Mutating an antibody Fv against a Shewanella phage tail tube protein

The target was a phage tail tube protein from Shewanella: MKSIGEAAIRYNGKQWKTIDNGATLDPGGSERPEQKGAGRVWGFTETTVAPTIEIKIKADADVDIIDLRDIVDATIEFDGRNGQRWMLVNAWTASPPKLDGGVISLTMKAYDCVRV

The starting Fv, numbered sequentially along each chain, was: VH: EVQLQQSGPELVQPGASVKISCKTSGYTFEDNINHWVKQSHGKSLEWIGGIGPGKGTASYKQSFKDKATLTVDKSSSTAYMELNSLTSEDSAVYYCATIPYGYWGQGTLVTVSA VL: DILLTQSPAILSVSPGERVSFSCRASQSVSLLLHWFQQRINGSPRLLIEYADRLVSGIPSRFSGSGSGTDFTLTINSVESEDIADYYCQQRFDGLRTFGSGTKLEIK

This is the structural model for those sequences.
């Protein structure tokens, strides 16, 4: 659970201006879909789920939504107030960012998510 | 099994262009970033740029922005790097790499002779 | 740009010896420092990622340590197949900088 001002987000070492509670980190991992055979459920097959972050960035004159759209290989740091730090490595913009009400919504995926 | 196969060596004249291919297999092409790396003889490795999944958006080291052009052809699972306006300083082995540098092509030697 | 300085340029050791390779970053790269081996006429091979994580399939005689600006690759007991150039790489700032390399020679 995150609170107002709990997390800082850095893009390649530079902090973004996010709204309060404006970041959601899914570190990814395995999903276990049902494995089907002979008309019954038997065991599991694991599927890797890519790390994902959703970030709400304050739109101001220094933020270019096209630059955000074109991110292809970035380091995203997520600094939690409780001393937990995570990095998404080799992150890219997964879908076109959207500007609404002075806030840019950005979804990124990454190859890996590591605790620092 | 992931494999990256690069096109063969090139001997070219100054001022020419060359296009190097990197055919990949054994992974989902759309989920990976293809990186390109230069290694001049007896020197370290130098990152040129990377080209992302999907629509093939590319990012470049500033010093290569006017030298290299990265493209992808999803239908053949092939990434390309074109080097323009070649000089002797461009003579090097060029590598492609993916799945963050865990898989590398065999390298393509480019020799620019006077 | 972040500079990676590797030292020494050449290490010459006897088989079975412990050897350490140094990589220093000009500013913090946190844990995003990775080590590669390149044998003669070969492509680079990833050994260690995130400073200390041994890549699957790499012999356990290899290990890594450090964070921030100072990093070390160690081979606990050098074997003849370890003759190679060794490079560090950082991925922290969106640029993929490699160090200058250290050549390992076996006496």
């Amino acid at each position: 659970m995150k609170s107002i001002g709990e997390a800082a987000i850095r893009y390649n070492g530079k902090q973004w201006k996010t709204i309060d509670n404006g970041a959601t980190l899914d570190p990814g991992g395995s999903e276990r879909p049902e494995q089907k055979g002979a008309g019954r459920v038997w065991g599991f097959t694991e599927t890797t789920v890519a790390p994902t972050i959703e970030i709400k960035i304050k739109a101001d004159a220094d933020v270019d939504i096209i630059d955000l759209r074109d991110i292809v290989d970035a380091t995203i740091e997520f600094d939690g107030r409780n001393g937990q730090r995570w990095m998404l490595v080799n992150a890219w913009t997964a879908s076109p960012p959207k500007l609404d009400g002075g806030v840019i919504s950005l979804t990124m995926k990454a190859y890996d998510c590591v605790r620092v | 099994e992931v494999q990256l196969q690069q096109s063969g060596p090139e001997l070219v004249q100054p001022g020419a262009s060359v296009k190097i291919s990197c055919k990949t297999s054994g992974y989902t092409f759309e989920d990976n970033i293809n990186h390109w790396v230069k290694q001049s003889h007896g020197k370290s490795l130098e990152w040129i740029g990377g080209i992302g999944p999907g629509k093939g958006t590319a990012s470049y080291k500033q010093s290569f922005k006017d030298k290299a052009t990265l493209t992808v052809d999803k239908s053949s699972s092939t990434a390309y790097m074109e080097l323009n306006s070649l000089t002797s300083e461009d003579s090097a082995v060029y590598y492609c790499a993916t799945i963050p540098y865990g898989y590398w092509g065999q390298g393509t030697l480019v020799t620019v002779s006077a | 740009d972040i500079l990676l300085t590797q030292s020494p340029a050449i290490l010459s050791v006897s088989p079975g010896e412990r050897v350490s390779f140094s990589c220093r970053a000009s500013q913090s790269v946190s844990l995003l420092l990775h080590w590669f081996q390149q044998r003669i006429n070969g492509s680079p091979r990833l050994l260690i990622e995130y400073a200390d994580r041994l890549v699957s399939g790499i012999p356990s005689r290899f290990s890594g340590s450090g964070s921030g600006t100072d990093f070390t690759l160690t081979i606990n007991s050098v074997e003849s197949e370890d003759i190679a150039d060794y490079y560090c790489q950082q991925r922290f700032d969106g640029l993929r900088t490699f160090g200058s390399g250290t050549k390992l020679e076996i006496k």

All structures and binding effects here were computed predictions, with no experimental measurements behind them.

1. We began with heavy-chain I33T + light-chain G94S. Ile33, in CDR-H1, lay against target Asp73; Gly94, in CDR-L3, grazed target Asn12 and Asp73. Introducing the pair decreased predicted affinity. The mutant could not be placed confidently, leaving the cause unclear.

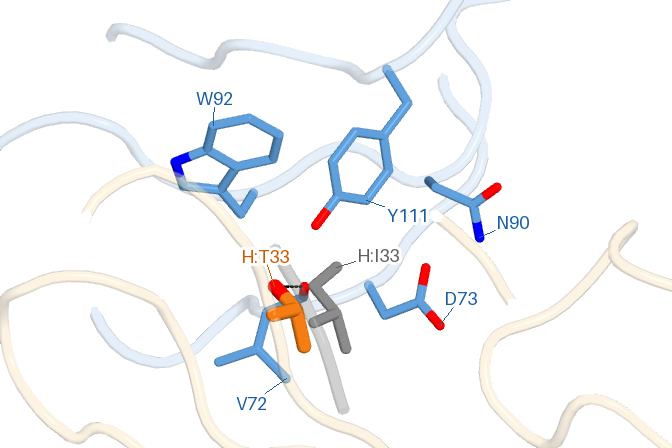
Heavy-chain I33T near target Asp73 and Asn90, with the old side chain gray, the new one orange and target residues blue. In every panel, a dashed line is a polar contact in that particular model; the text goes by what most predictions agree on, which may be fewer bonds.

2. Next came light-chain S30E + G94P. Ser30, in CDR-L1, touched target Met87, and Gly94 bordered target Asn12. Evaluated for binding, the pair was predicted to be unfavorable. No reliable pose emerged; proline may have strained the loop, but neither mutation was isolated.

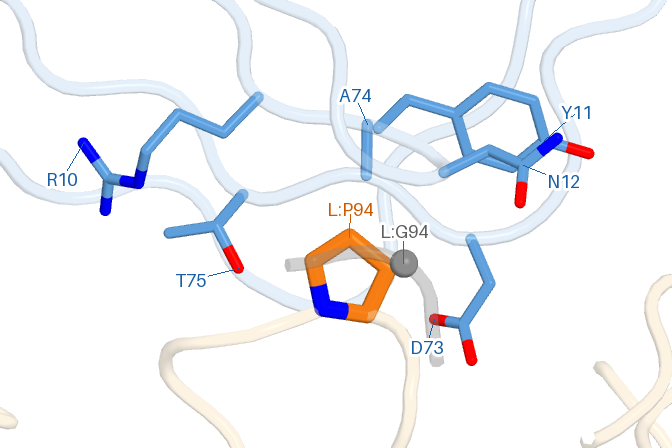
Light-chain G94P near target Asn12 and Asp73.

3. Light-chain L31V shortened a leucine resting on target Val116. Judged against the parent, the best design so far, it left predicted binding about the same. Valine made no consistent contact, suggesting that this hydrophobic touch mattered little.

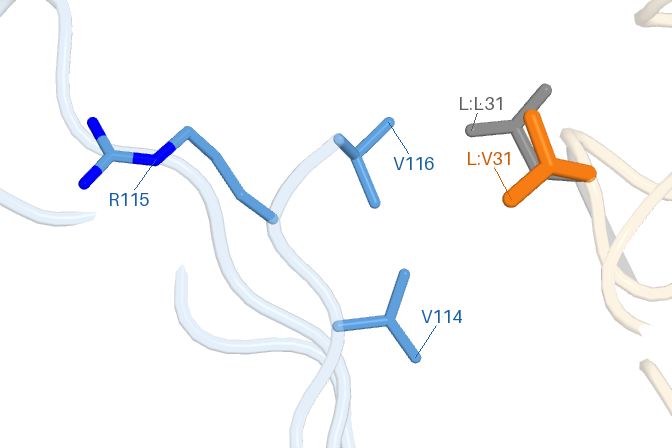
Light-chain L31V beside target Val114, Arg115 and Val116.

4. In heavy-chain I99T + light-chain G94N, Ile99 of CDR-H3 had grazed target Tyr111, and Gly94 target Asn12 and Asp73. Predicted affinity was essentially unchanged. Thr99 hydrogen-bonded to target Asp73 and packed against Asn90 and Tyr111, while Asn94 hydrogen-bonded to target Asn12. The pose shifted and other packing was lost, perhaps cancelling these gains.

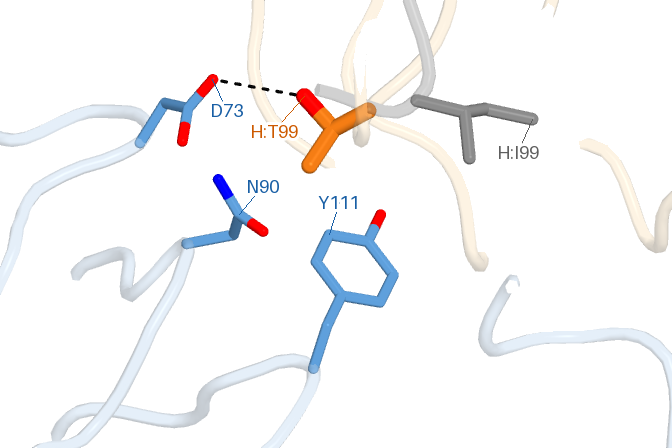
Heavy-chain I99T with target Asp73, Asn90 and Tyr111.

5. Heavy-chain D31F + P100N replaced an aspartate skimming target Trp92 and a proline lying against target Asn90 and Tyr111. The computed call was unfavorable. With the pose uncertain, contacts offered no explanation.

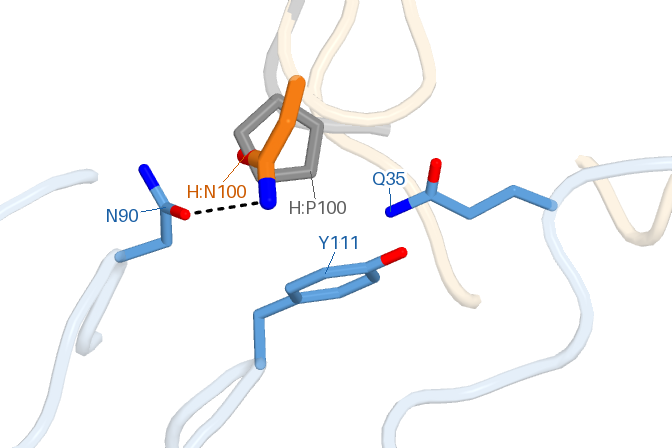
Heavy-chain P100N near target Asn90 and Tyr111.

6. Light-chain G94H changed only the glycine beside target Asn12 and Asp73. Against the parent, it diminished predicted binding. The complex was not modelled reliably, though a bulky ring might fit this loop position poorly.

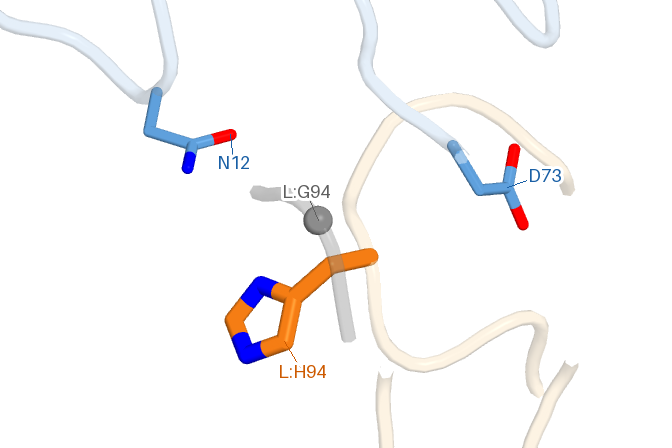
Light-chain G94H near target Asn12 and Asp73.

7. Heavy-chain S59T added a methyl group to a CDR-H2 serine brushing target Val72. Introducing it left predicted affinity much the same. Threonine also only brushed that valine, apparently adding little. As the pose shifted, light-chain Arg96 lost its hydrogen bond to the target Asp73 backbone.

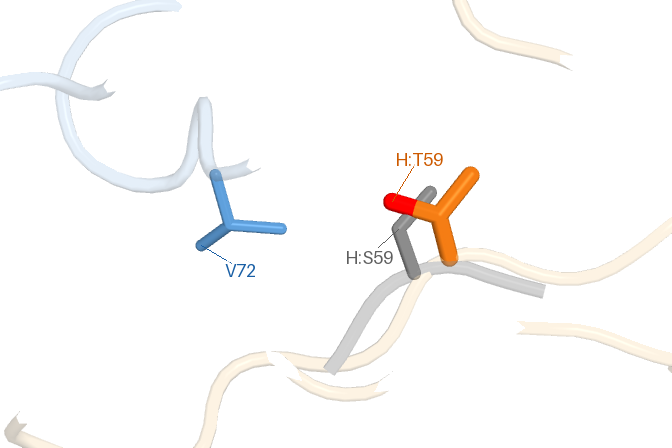
Heavy-chain S59T beside target Val72.

8. We then had heavy-chain T57Q + S59D + light-chain G94D. Thr57 rested on target Asp70 and Val72, Ser59 brushed that valine, and Gly94 grazed target Asn12 and Asp73. The predicted effect was neutral. Gln57 hydrogen-bonded to the target Thr93 backbone, Asp59 packed against target Val72, and Asp94 had no stable partner. Light-chain Tyr50 let go of target Asp112, so gains and losses may have balanced.

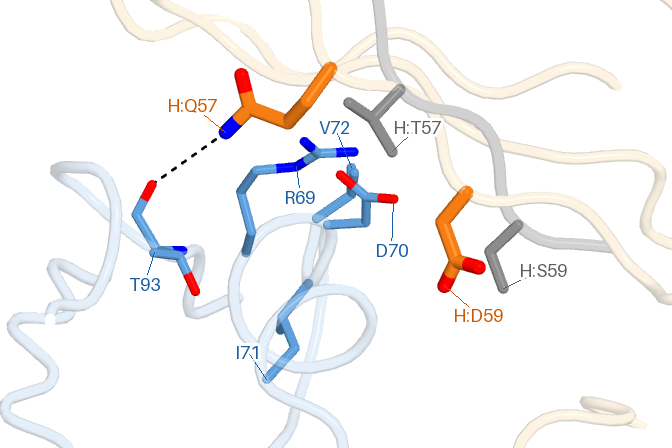
Heavy-chain T57Q + S59D near target Asp70, Val72 and Thr93.

9. Light-chain R96K altered a CDR-L3 arginine that packed against target Asp73, formed a salt bridge with it and hydrogen-bonded to its backbone. Judged against the parent, it improved predicted binding and was carried forward. Lysine kept the salt bridge. In the shifted pose, heavy-chain Asn32 met target Tyr111, while heavy-chain His35 lost its hydrogen bond to target Asp73. Perhaps the slimmer cation allowed better seating.

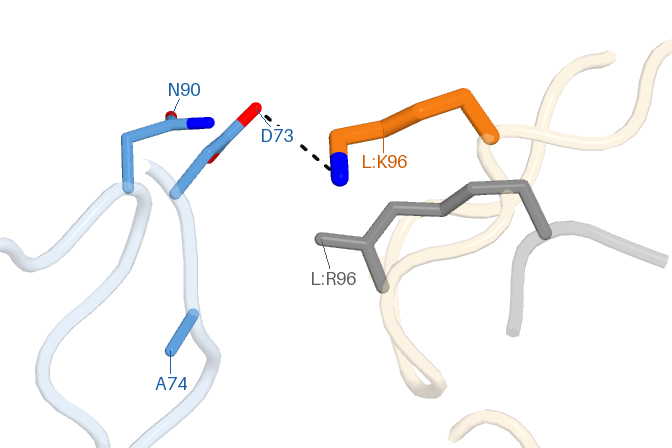
Light-chain R96K with target Asp73 and Asn90.

10. Heavy-chain D31E + I99T + P100N followed. In this parent, Asp31 made a backbone hydrogen bond to target Tyr111, Ile99 touched target Phe44, and Pro100 lay against target Asn90 and Tyr111. Predicted affinity hardly moved. Glu31 merely grazed target Gly43, and Asn100 the target's Ala38–Arg40 loop. Thr99 took over the packing on target Asn90 and Tyr111, possibly compensating for the proline.

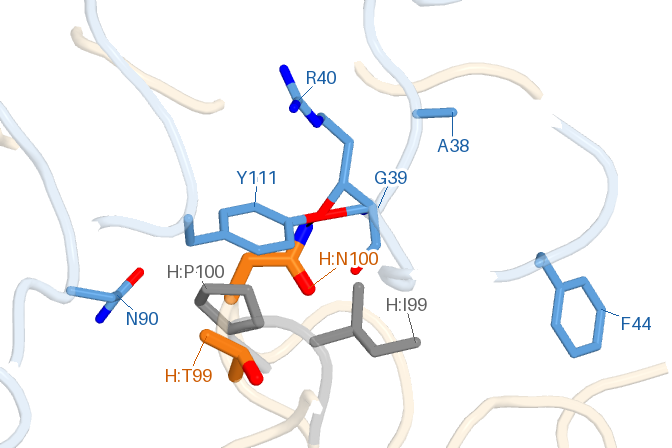
Heavy-chain P100N + I99T near target Arg40, Phe44, Asn90 and Tyr111.

11. Heavy-chain G52L + light-chain R91I replaced a glycine grazing target Val72 and an arginine making a backbone hydrogen bond to target Thr75. The computed call was favorable, and this mutant became the parent. Leu52 packed against target Trp92; Ile91 kept the backbone bond and reached target Val89. The pose shifted, trading some CDR-H1 contacts for others. Covering hydrophobic surface probably helped, though neither mutation was tested alone.

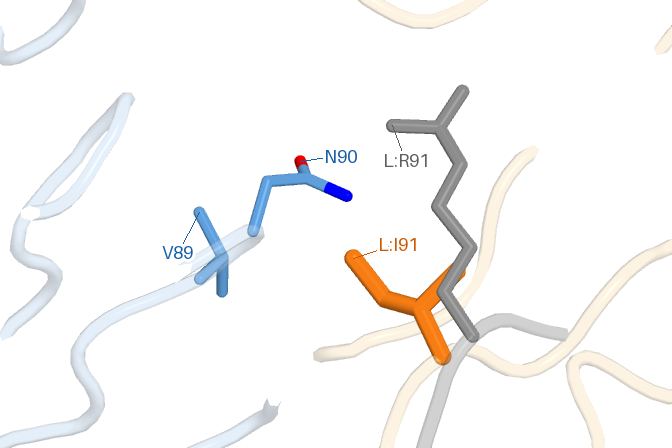
Light-chain R91I beside target Val89 and Asn90.

12. In heavy-chain I33Y + light-chain G94S, Ile33 had rested on target Asp73 and Asn90, and Gly94 had brushed target Asn12. Against the parent, predicted binding diminished. Yet Tyr33 hydrogen-bonded to the target backbone at Asp73, Asn90 and Ala91 and touched Trp92, while Ser94 still brushed target Asn12. Light-chain Ile91 left target Val89, a loss that may have outweighed the new bonds.

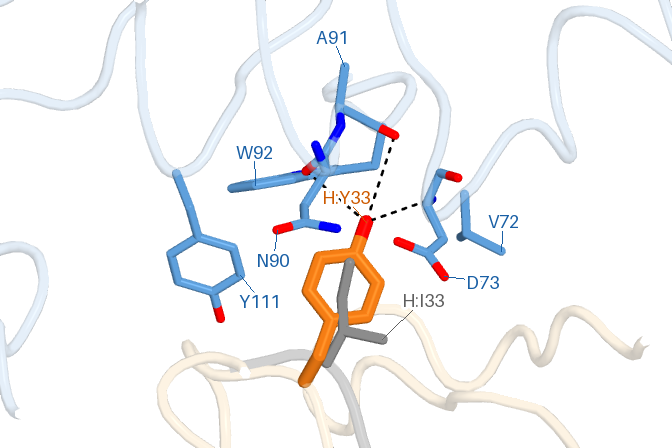
Heavy-chain I33Y with target Asp73, Asn90, Ala91 and Trp92.

13. Light-chain K96Y replaced the lysine that formed a salt bridge with target Asp73 and hydrogen-bonded to its backbone. Introducing it decreased predicted affinity. Tyrosine hydrogen-bonded to target Asp73 and Asn90, but the pose shifted and light-chain Ile91 lost target Thr75 and Val89. A neutral ring seemed a poor substitute for a positive charge.

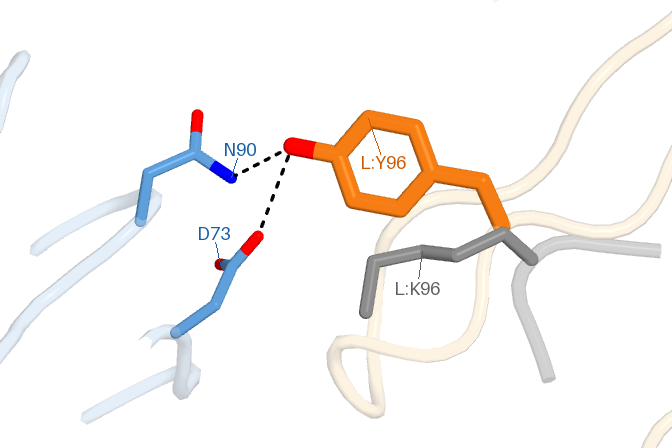
Light-chain K96Y near target Asp73 and Asn90, with the old binder laid onto the new pose.

14. Light-chain R53Y replaced a CDR-L2 arginine salt-bridged to target Asp112. The predicted effect was neutral. Tyrosine only skimmed target Arg40 and Trp42, and heavy-chain Ile99 gained packing on target Phe44. This salt bridge appeared dispensable.

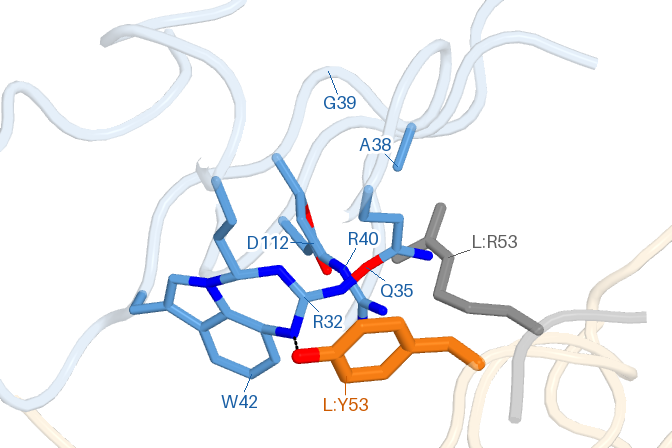
Light-chain R53Y near target Arg40, Trp42 and Asp112.

15. Next was heavy-chain T57K + I99T + light-chain F92Y. Thr57 grazed target Asp70 and Val72, Ile99 touched target Tyr111, and Phe92 lay on target Met87. Judged against the parent, the trio improved predicted binding and was kept. Lys57 formed a salt bridge with target Asp70, despite the like charge of Arg69 nearby. Thr99 packed against target Asn90 and Tyr111. Tyr92 retained target Met87, touched Gly13 and hydrogen-bonded to Glu77. Pairing with these target acids plausibly helped, but the mutations could not be credited separately.

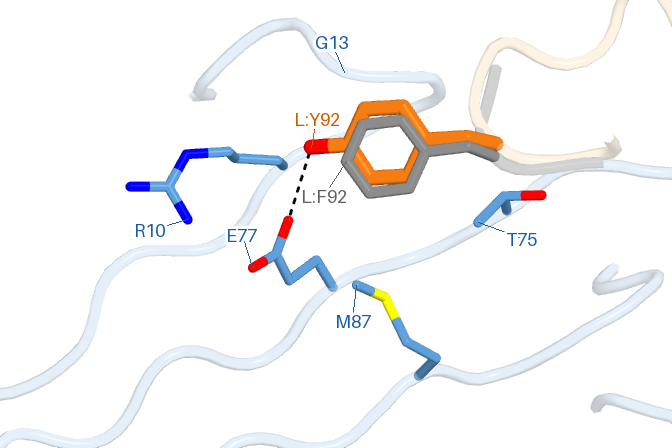
Light-chain F92Y with target Gly13, Glu77 and Met87.

16. Heavy-chain T28D + light-chain G94L replaced a threonine hydrogen-bonded to the target Trp42 backbone and the glycine beside target Asn12. Predicted affinity fell. Asp28 found no lasting partner, and Leu94 only grazed target Asn12, Val72 and Asp73. The lost hydrogen bond may have mattered, as may a shift that took light-chain Ile91 off target Val89 and light-chain Tyr92 off target Met87.

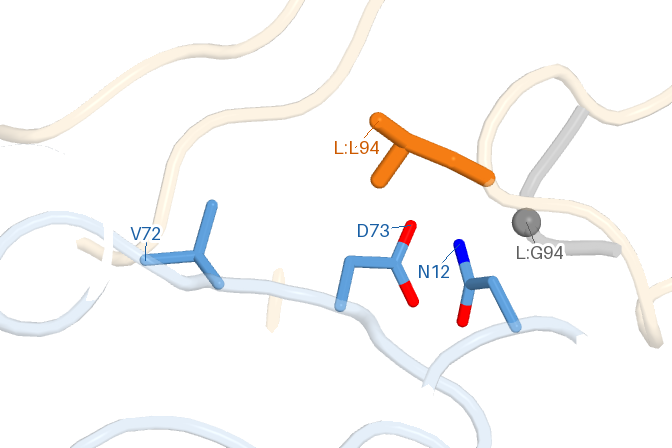
Light-chain G94L near target Asn12, Val72 and Asp73.

17. In heavy-chain I33L + T99G + light-chain G94Q, Ile33 had touched target Asp73 and Asn90, Thr99 target Asn90 and Tyr111, and Gly94, lightly, target Asn12. The computed call was unfavorable. Leu33 preserved its contacts, but Gly99 only grazed target Asn90, Gln94 held nothing consistently, and light-chain Ile91 again left target Val89. Reduced packing was a plausible cause.

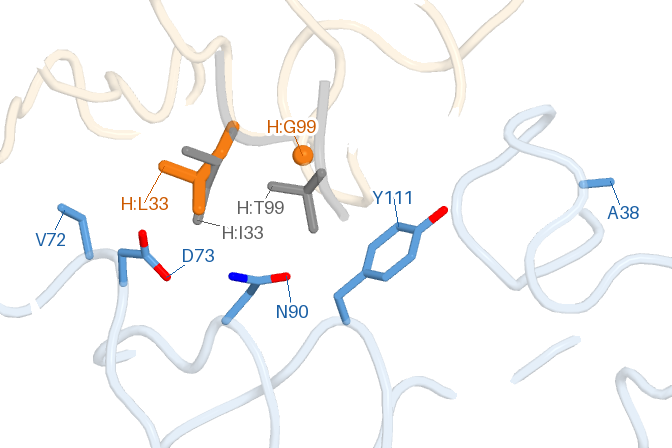
Heavy-chain I33L + T99G near target Asp73, Asn90 and Tyr111.

The best design was mutant 15, carrying heavy-chain G52L + T57K + I99T and light-chain R91I + F92Y + R96K. Its interface was confidently modelled, and its predicted binding far exceeded that of the starting Fv: VH: EVQLQQSGPELVQPGASVKISCKTSGYTFEDNINHWVKQSHGKSLEWIGGILPGKGKASYKQSFKDKATLTVDKSSSTAYMELNSLTSEDSAVYYCATTPYGYWGQGTLVTVSA VL: DILLTQSPAILSVSPGERVSFSCRASQSVSLLLHWFQQRINGSPRLLIEYADRLVSGIPSRFSGSGSGTDFTLTINSVESEDIADYYCQQIYDGLKTFGSGTKLEIK

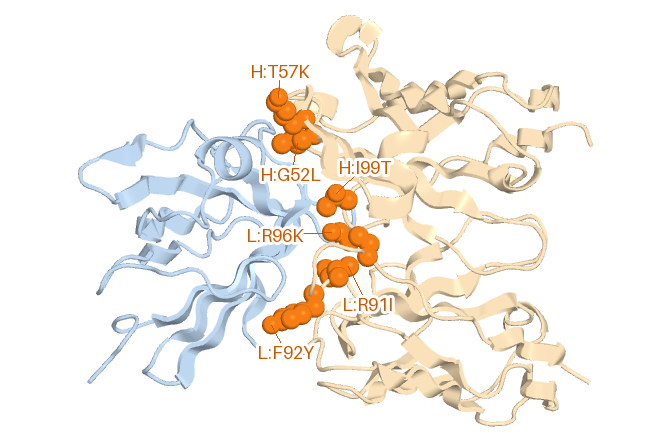
The final complex, with the target pale blue, the binder pale orange and side chains that differ from the start as orange spheres.

So what did this target want? The predictions favored partners for its acids: light-chain Lys96 at target Asp73, heavy-chain Lys57 at target Asp70, and the hydroxyls of light-chain Tyr92 and Tyr50 at target Glu77 and Asp112. They also favored aliphatic cover for its hydrophobic surface, with heavy-chain Leu52 on target Val72 and Trp92 and light-chain Ile91 on target Val89. Heavy-chain Ile33 and Thr99 supplied compact packing around target Asn90. Among the retained mutations, only R96K was tested alone.

The predictions argued against losing the charge at light-chain 96, or disturbing the packing on target Val89, which vanished in every mutant that fell behind once light-chain Ile91 was in place. Heavy-chain Ile33 and light-chain Gly94 seemed best left alone. Mutants with asparagine or aspartate at 94 held level, but every other replacement at either position came with weaker predicted binding, usually alongside other mutations.